User: The target is coenzyme PQQ synthesis protein D: MDIAKRERLERAGEAVSTEIDGAIVILQTEDGIYYQLDGVGRRIWELLEEPASLEALVSALVAEFEVDKNRCLADTEALLGELLERRLVRRVGDFR

The starting nanobody, numbered sequentially along its chain, is: QVQLVESGGGLVQAGGSLTLSCVASGRTFSDYAMGWFRQAPGKEREFVAAISARTGLKNYADSVKGRFTISRDDAKNTVYLQMNSLKPEETAVYYCAALLGGKSSPEPEVYDYWGQGTQVTVSS

A model of the two together, with the target as the first chain:
Amino acid sequence: MDIAKRERLERAGEAVSTEIDGAIVILQTEDGIYYQLDGVGRRIWELLEEPASLEALVSALVAEFEVDKNRCLADTEALLGELLERRLVRRVGDFR
Amino acid sequence: QVQLVESGGGLVQAGGSLTLSCVASGRTFSDYAMGWFRQAPGKEREFVAAISARTGLKNYADSVKGRFTISRDDAKNTVYLQMNSLKPEETAVYYCAALLGGKSSPEPEVYDYWGQGTQVTVSS
């Protein structure tokens, strides 16, 4: 999944979420599948409460966790790609 | 070829806990989504939980949400299912499954490899 660094992503309207015991549980309402994110994945989902780019997400995570930027970029890109494929996240302006 | 071996099944009282393990042999375990399914006698095989490759995104059947936890350790080629607050209805053979391509699925038909299963029996 190709994600341009400055392309803004947002939570899909069909993805309803809540926090339980330090994890984020997400229901994709179109297919009825529940997903779960914890750790850094949970934080990425929290930061997507407002639209954000891959670049902005990585900057926030590096500042908060003092992690290697290149590793953080790769891991964040992989997760955002899967969230896009599962329609939990969408590109800003994509009305599908 | 991937071979999957489940372990950790057994007899437990209702309300009890068990941890299932599934060890994969073969190459590139990290490229596989892993799933747990179960089958009670006379019933269809039922999705329990799955975890995507690399990203760690997890999904669960509604009936086990909050009580079961899937995890994986790619260094040990192992996927786990922690089962808490077990109910008699959860008596079944539990199967581990692997799907190349990294995206987990609740559909048993898409999984490429299956283990032989481990029996879990929950007594009242």
């Amino acid at each position: 999944m190709d994600i341009a660094k400055r392309e803004r992503l947002e939570r899909a309207g069909e993805a309803v979420s809540t926090e339980i015991d330090g994890a984020i549980v997400i229901l994709q309402t179109e297919d009825g599948i529940y997903y779960q994110l914890d750790g850094v994945g949970r934080r990425i989902w929290e930061l997507l409460e407002e639209p954000a780019s891959l670049e902005a997400l990585v900057s926030a995570l590096v500042a908060e966790f003092e992690v290697d930027k290149n590793r953080c970029l790769a891991d964040t890109e992989a997760l955002l790609g899967e969230l896009l494929e599962r329609r939990l996240v969408r590109r800003v302006g994509d009305f599908r | 070829q991937v071979q999957l071996v489940e372990s950790g099944g057994g007899l437990v009282q209702a309300g009890g806990s068990l941890t299932l393990s599934c060890v994969a042999s073969g190459r590139t375990f990290s490229d596989y989504a892993m799933g747990w399914f179960r089958q009670a006698p006379g019933k269809e095989r039922e999705f329990v939980a799955a975890i995507s490759a690399r990203t760690g995104l997890k999904n669960y059947a509604d009936s086990v949400k909050g009580r079961f936890t899937i995890s994986r350790d790619d260094a040990k080629n192992t996927v786990y299912l922690q089962m808490n607050s077990l109910k008699p209805e959860e008596t079944a053979v539990y199967y581990c499954a692997a799907l190349l391509g990294g995206k987990s699925s609740p559909e048993p038909e898409v999984y490429d490899y299956w283990g032989q299963g481990t029996q879990v029996t929950v007594s009242s």

Reply: All structures and binding effects here are predictions, not measurements, and may be mistaken.

User: What does Lys58→Leu do in the nanobody's CDR2?

Reply: Lys58 makes a backbone hydrogen bond with target Gln36 and a salt bridge with Asp38. Predicted affinity falls with leucine. The variant has no reliable pose, but losing positive charge near Asp38 may be the cost.

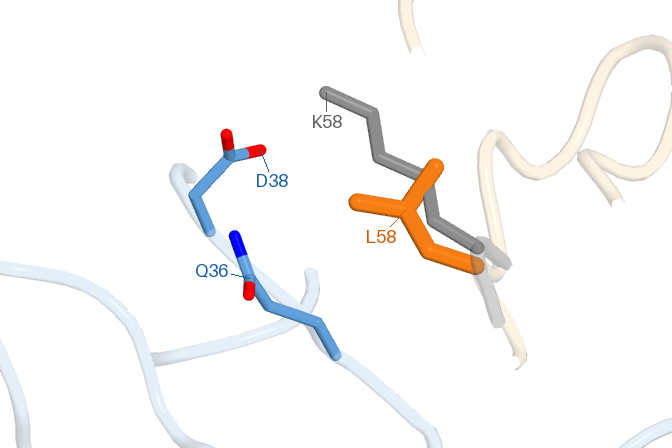
Lys58→Leu beside target Gln36 and Asp38, with the old side chain gray, the new one orange and target residues blue. These views use one predicted model apiece and draw its polar contacts as dashes; the text follows the consensus of the predictions, so the two can differ.

User: What about Lys103→Leu in CDR3?

Reply: Lys103 only grazes target Glu85 and Arg86. The mutation is computed to be unfavorable. Leucine's placement is uncertain, though lysine's charge may matter near Glu85 even without close contact.

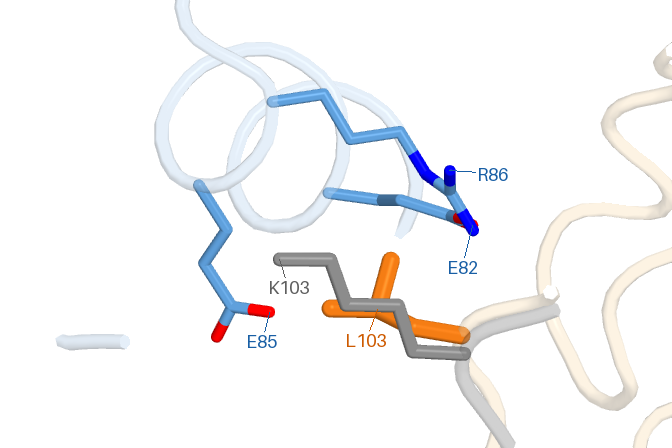
Lys103→Leu laid onto the starting pose, with target Glu82, Glu85 and Arg86.

User: And Ser52→Glu in CDR2?

Reply: Ser52 hydrogen-bonds to Glu82 on a target helix. With glutamate, predicted affinity falls. The new contacts are unresolved, but a larger side chain that cannot donate that bond plausibly suits Glu82 poorly.

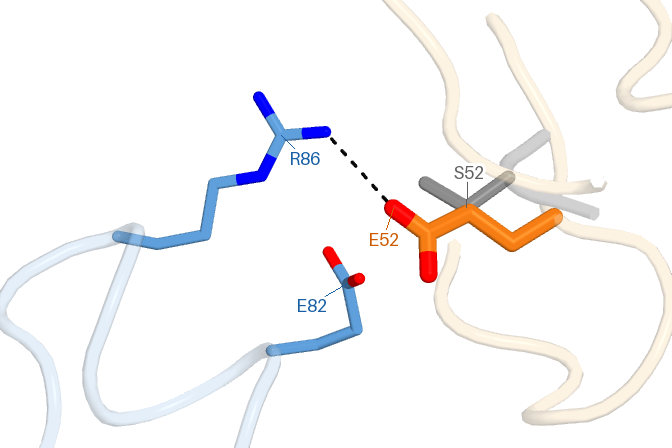
Ser52→Glu with target Glu82 and Arg86.

User: How does Lys103→Ser fare?

Reply: This removes the lysine brushing target Glu85 and Arg86, and predicted affinity drops. No dependable pose emerges. Since polar serine loses ground as leucine does, the missing lysine is a likelier cause than added hydrophobicity.

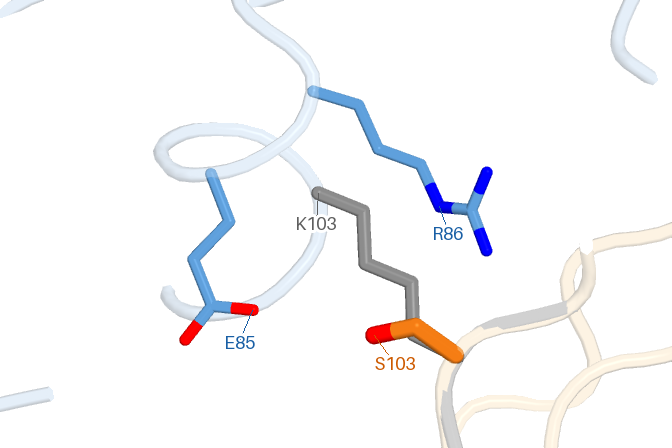
Lys103→Ser laid onto the starting pose, with target Glu85 and Arg86.

User: What about Lys103→Asp?

Reply: Reversing the charge at that light contact with target Glu85 and Arg86 is computed to be unfavorable. The geometry is unclear, but all three replacements remove a positive charge, which the target's nearby Glu82 and Glu85 may favor.

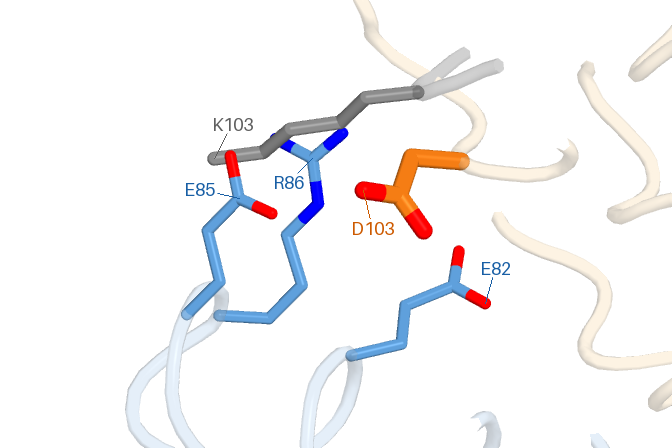
Lys103→Asp with target Glu82, Glu85 and Arg86.

User: What happens with Ala53→Ser in CDR2?

Reply: Ala53 has no consistent contact with the target. Predicted affinity is about unchanged, so the starting design remains the current lead. The variant cannot be placed reliably, and nothing suggests that the added hydroxyl finds a useful partner.

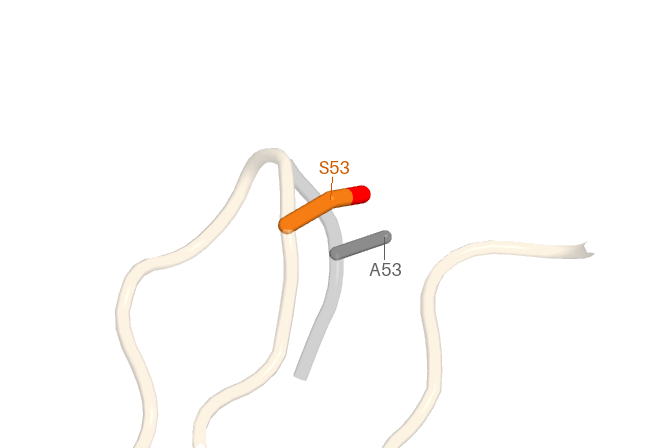
Ala53→Ser, with no target residue close enough to draw.

User: And Thr55→Val in the same loop?

Reply: Thr55 rests against target Ala78, Leu79 and Glu82, and hydrogen-bonds to Glu82. Valine is computed to be unfavorable. Its contacts are uncertain, but being similar in size, it may give up the hydrogen bond without reaching anything new.

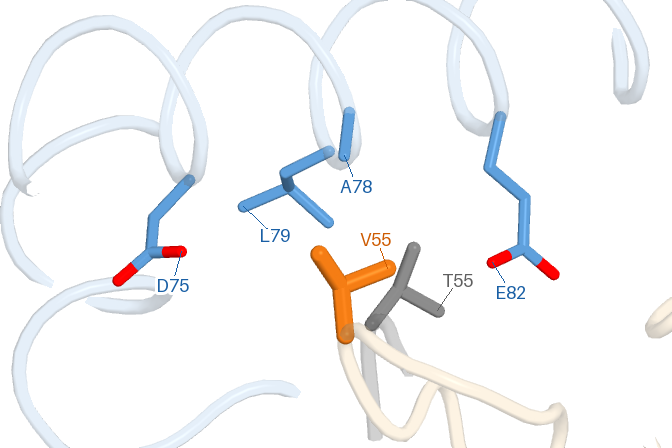
Thr55→Val laid onto the starting pose, with target Asp75, Ala78, Leu79 and Glu82.

User: What does Gly56→Lys do?

Reply: This CDR2 glycine just skims target Gln36. Predicted affinity stays roughly level, and the mutation is not kept. There is no trustworthy pose, though the lysine may simply point into solvent.

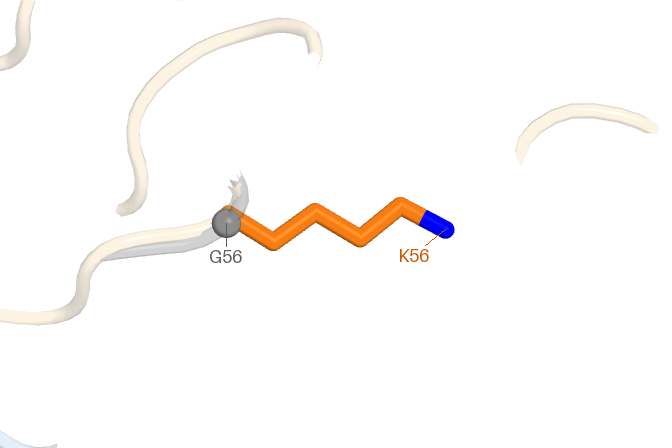
Gly56→Lys, with no target residue near enough to show.

User: How about Thr55→Asn?

Reply: It replaces the threonine lying against target Ala78, Leu79 and Glu82, and predicted affinity falls. The arrangement is unresolved. Asparagine can form hydrogen bonds, but a short polar amide may be a poor neighbor for Leu79.

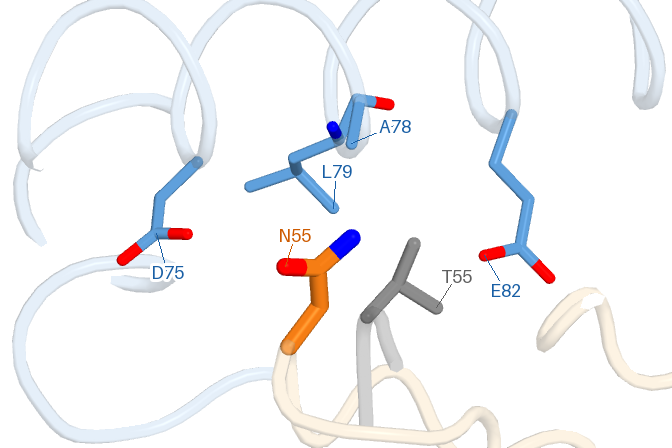
Thr55→Asn with target Asp75, Ala78, Leu79 and Glu82.

User: And Ser52→Asp?

Reply: Trading serine's hydrogen bond to target Glu82 for a carboxylate is computed to be unfavorable. No clear pose results. Like glutamate, aspartate lacks the donor hydroxyl and could also repel Glu82.

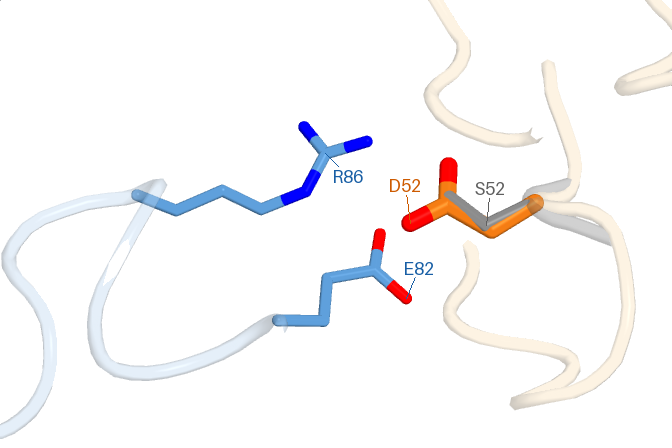
Ser52→Asp laid onto the starting pose, with target Glu82 and Arg86.

User: What about Ser52→Phe?

Reply: An aromatic ring replaces the hydroxyl bonded to target Glu82. Predicted affinity declines, and the ring's position is uncertain. Because phenylalanine is neutral, repulsion cannot explain all three losses here, so the site probably prefers a small hydrogen-bond donor.

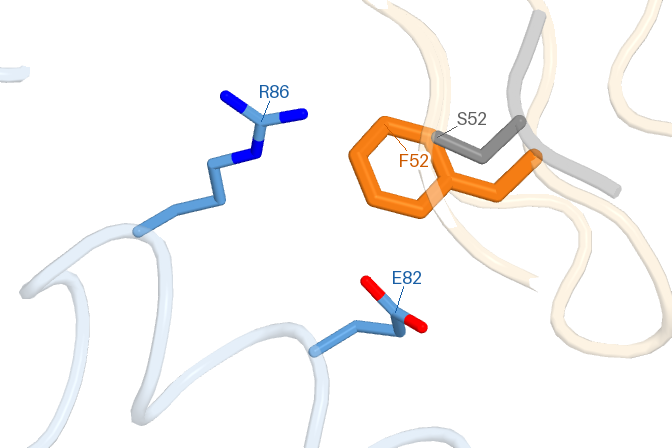
Ser52→Phe with target Glu82 and Arg86.

User: How does Leu57→Asn in CDR2 fare?

Reply: Leu57 nestles between the target's strand residues Tyr35 and Leu37 and its helix residues Glu82 and Arg86. The mutation is computed to be unfavorable. No new contacts can be assigned, but asparagine likely fills this partly hydrophobic groove less well.

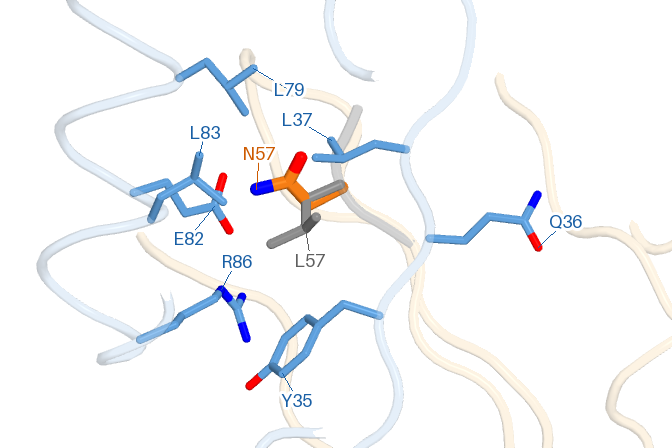
Leu57→Asn laid onto the starting pose, with target residues including Tyr35, Leu37, Glu82 and Arg86.

User: And Thr55→Met?

Reply: Threonine touches target Ala78 and Leu79 and hydrogen-bonds to Glu82. With methionine, predicted affinity rises, and this variant becomes the current lead. Met55 contacts target Val40, Ile44, Asp75 and Leu79. Elsewhere, binder Arg54 gains a salt bridge with target Asp75, and binder Lys58 settles against target Gln36. The long, flexible side chain seems to reach a hydrophobic pocket that valine and asparagine cannot, outweighing the lost hydrogen bond.

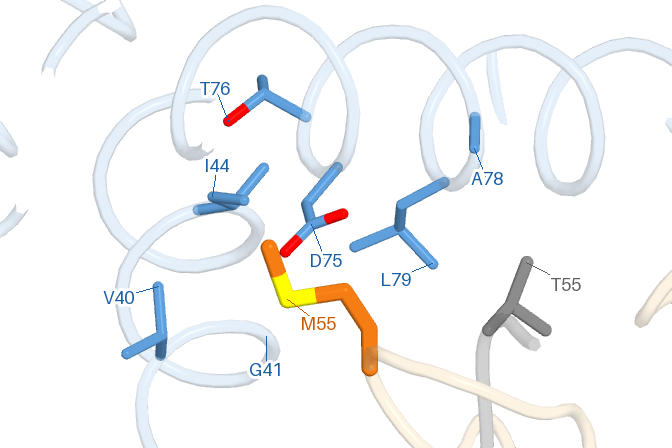
Thr55→Met with target residues including Val40, Ile44, Asp75 and Leu79.

User: What does Ser105→Arg do in CDR3?

Reply: Ser105 makes no lasting target contact. Predicted affinity falls relative to the Met55 lead. With no settled pose, contacts do not explain the loss.

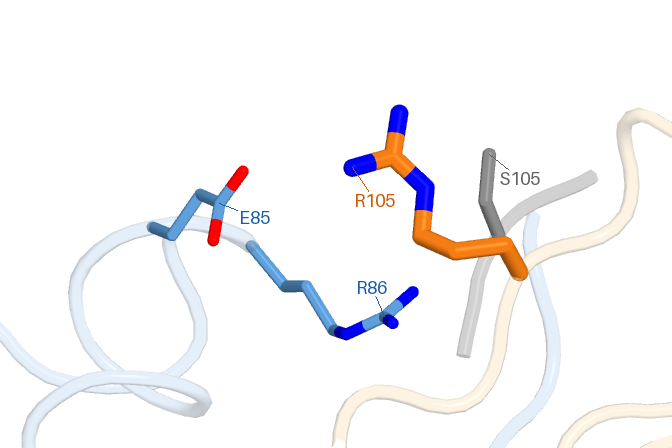
Ser105→Arg with target Glu85 and Arg86.

User: What about Asn59→Ala in CDR2?

Reply: Asn59 lies against target Tyr35. Predicted affinity rises sharply, so Ala59 joins Met55 in the current lead. Alanine still touches Tyr35, while binder Asp62 now meets target Tyr34 and binder Ser104 gains hydrogen bonds to target Glu82. Ser104 loses its side-chain bond to target Arg86, and binder Lys58 loses its packing against target Gln36 and its salt bridge with Asp38. A small nonpolar residue may let the nanobody sit better against the strand, although this mixed exchange of contacts does not fully explain so large a gain.

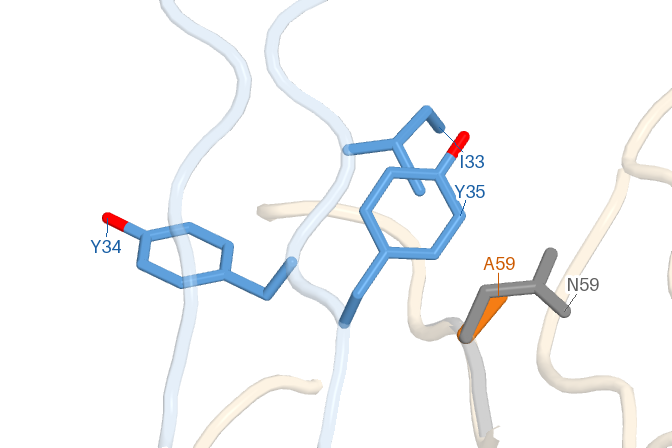
Asn59→Ala with target Ile33, Tyr34 and Tyr35.

User: And Pro106→Glu in CDR3?

Reply: Pro106 leans on target Ile33. The mutation is computed to be strongly favorable and is added to the current lead. Glu106 keeps the Ile33 contact and forms a salt bridge with target Arg86. Binder Ser104 switches its side-chain hydrogen bond from target Glu82 back to Arg86, while binder Arg54 and Lys58 gain packing against target Asp75 and Gln36, respectively. Glutamate probably suits the site because its methylenes cover Ile33 while its charged tip pairs with the arginine.

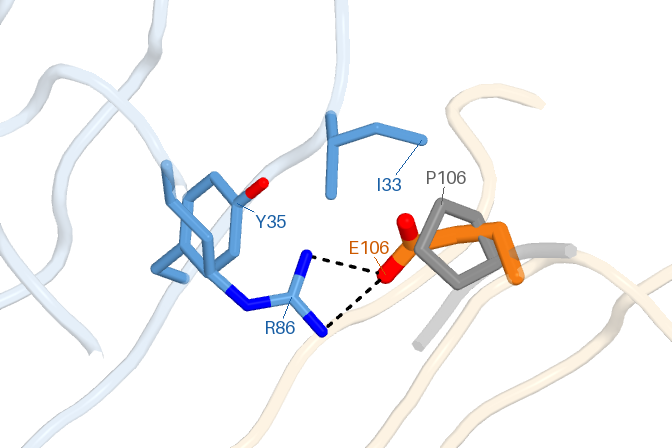
Pro106→Glu with target Ile33, Tyr35 and Arg86.

User: How does Lys58→Leu fare in this lead?

Reply: Lys58 now packs against target Gln36 and shares a backbone hydrogen bond with it, but has no salt bridge to Asp38. Predicted affinity falls steeply, and the current lead stands. Leucine keeps both Gln36 interactions, so these contacts do not account for the drop. Longer-range attraction to Asp38 could explain why lysine is preferred in both backgrounds.

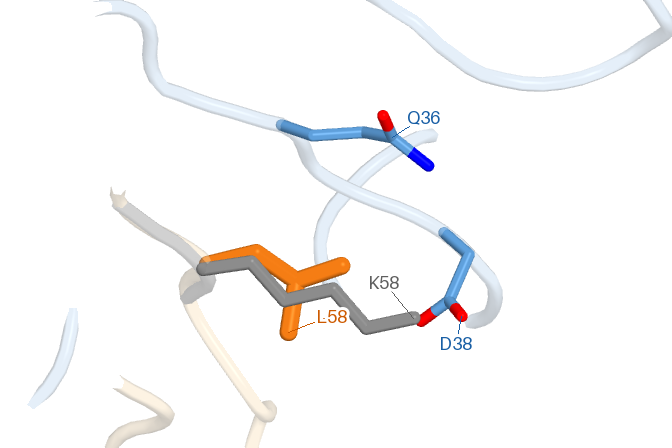
Lys58→Leu with target Gln36 and Asp38.

User: Which design comes out best, and what does this target want from a binder?

Reply: The best carries Thr55→Met, Asn59→Ala and Pro106→Glu, with a confidently modelled interface and far higher predicted affinity than the start: QVQLVESGGGLVQAGGSLTLSCVASGRTFSDYAMGWFRQAPGKEREFVAAISARMGLKAYADSVKGRFTISRDDAKNTVYLQMNSLKPEETAVYYCAALLGGKSSEEPEVYDYWGQGTQVTVSS

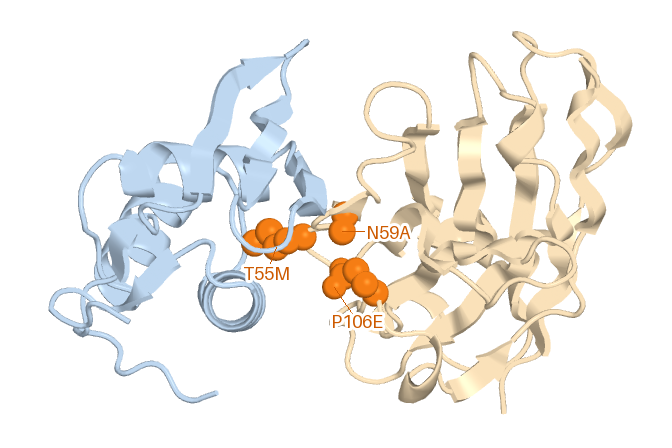
The whole final complex, with the target pale blue, the binder pale orange and side chains that differ from the start as orange spheres.

The predictions favor a CDR2 that spans the target's strand and neighboring helices. That means a long hydrophobic side chain at binder position 55 reaching target Val40, Ile44 and Leu79, leucine at 57 against Tyr35, Leu37 and Leu83, and a small nonpolar residue at 59 over Tyr35. Position 52 does best with a small hydrogen-bond donor for target Glu82. Binder Lys58 and framework Tyr60 pair their backbones with target Gln36 and Tyr34, and framework Asp62 and Lys65 also contact Tyr34.

In CDR3, the predictions favor complementary charges and hydrogen bonds: binder Lys103 pairs with target Glu85, while binder Ser104 and Glu106 engage target Arg86. They argue against acidic or bulky residues at 52, valine or asparagine at 55, asparagine at 57, arginine at 105, and giving up the lysine at 58 or 103, even where its modelled contacts look modest.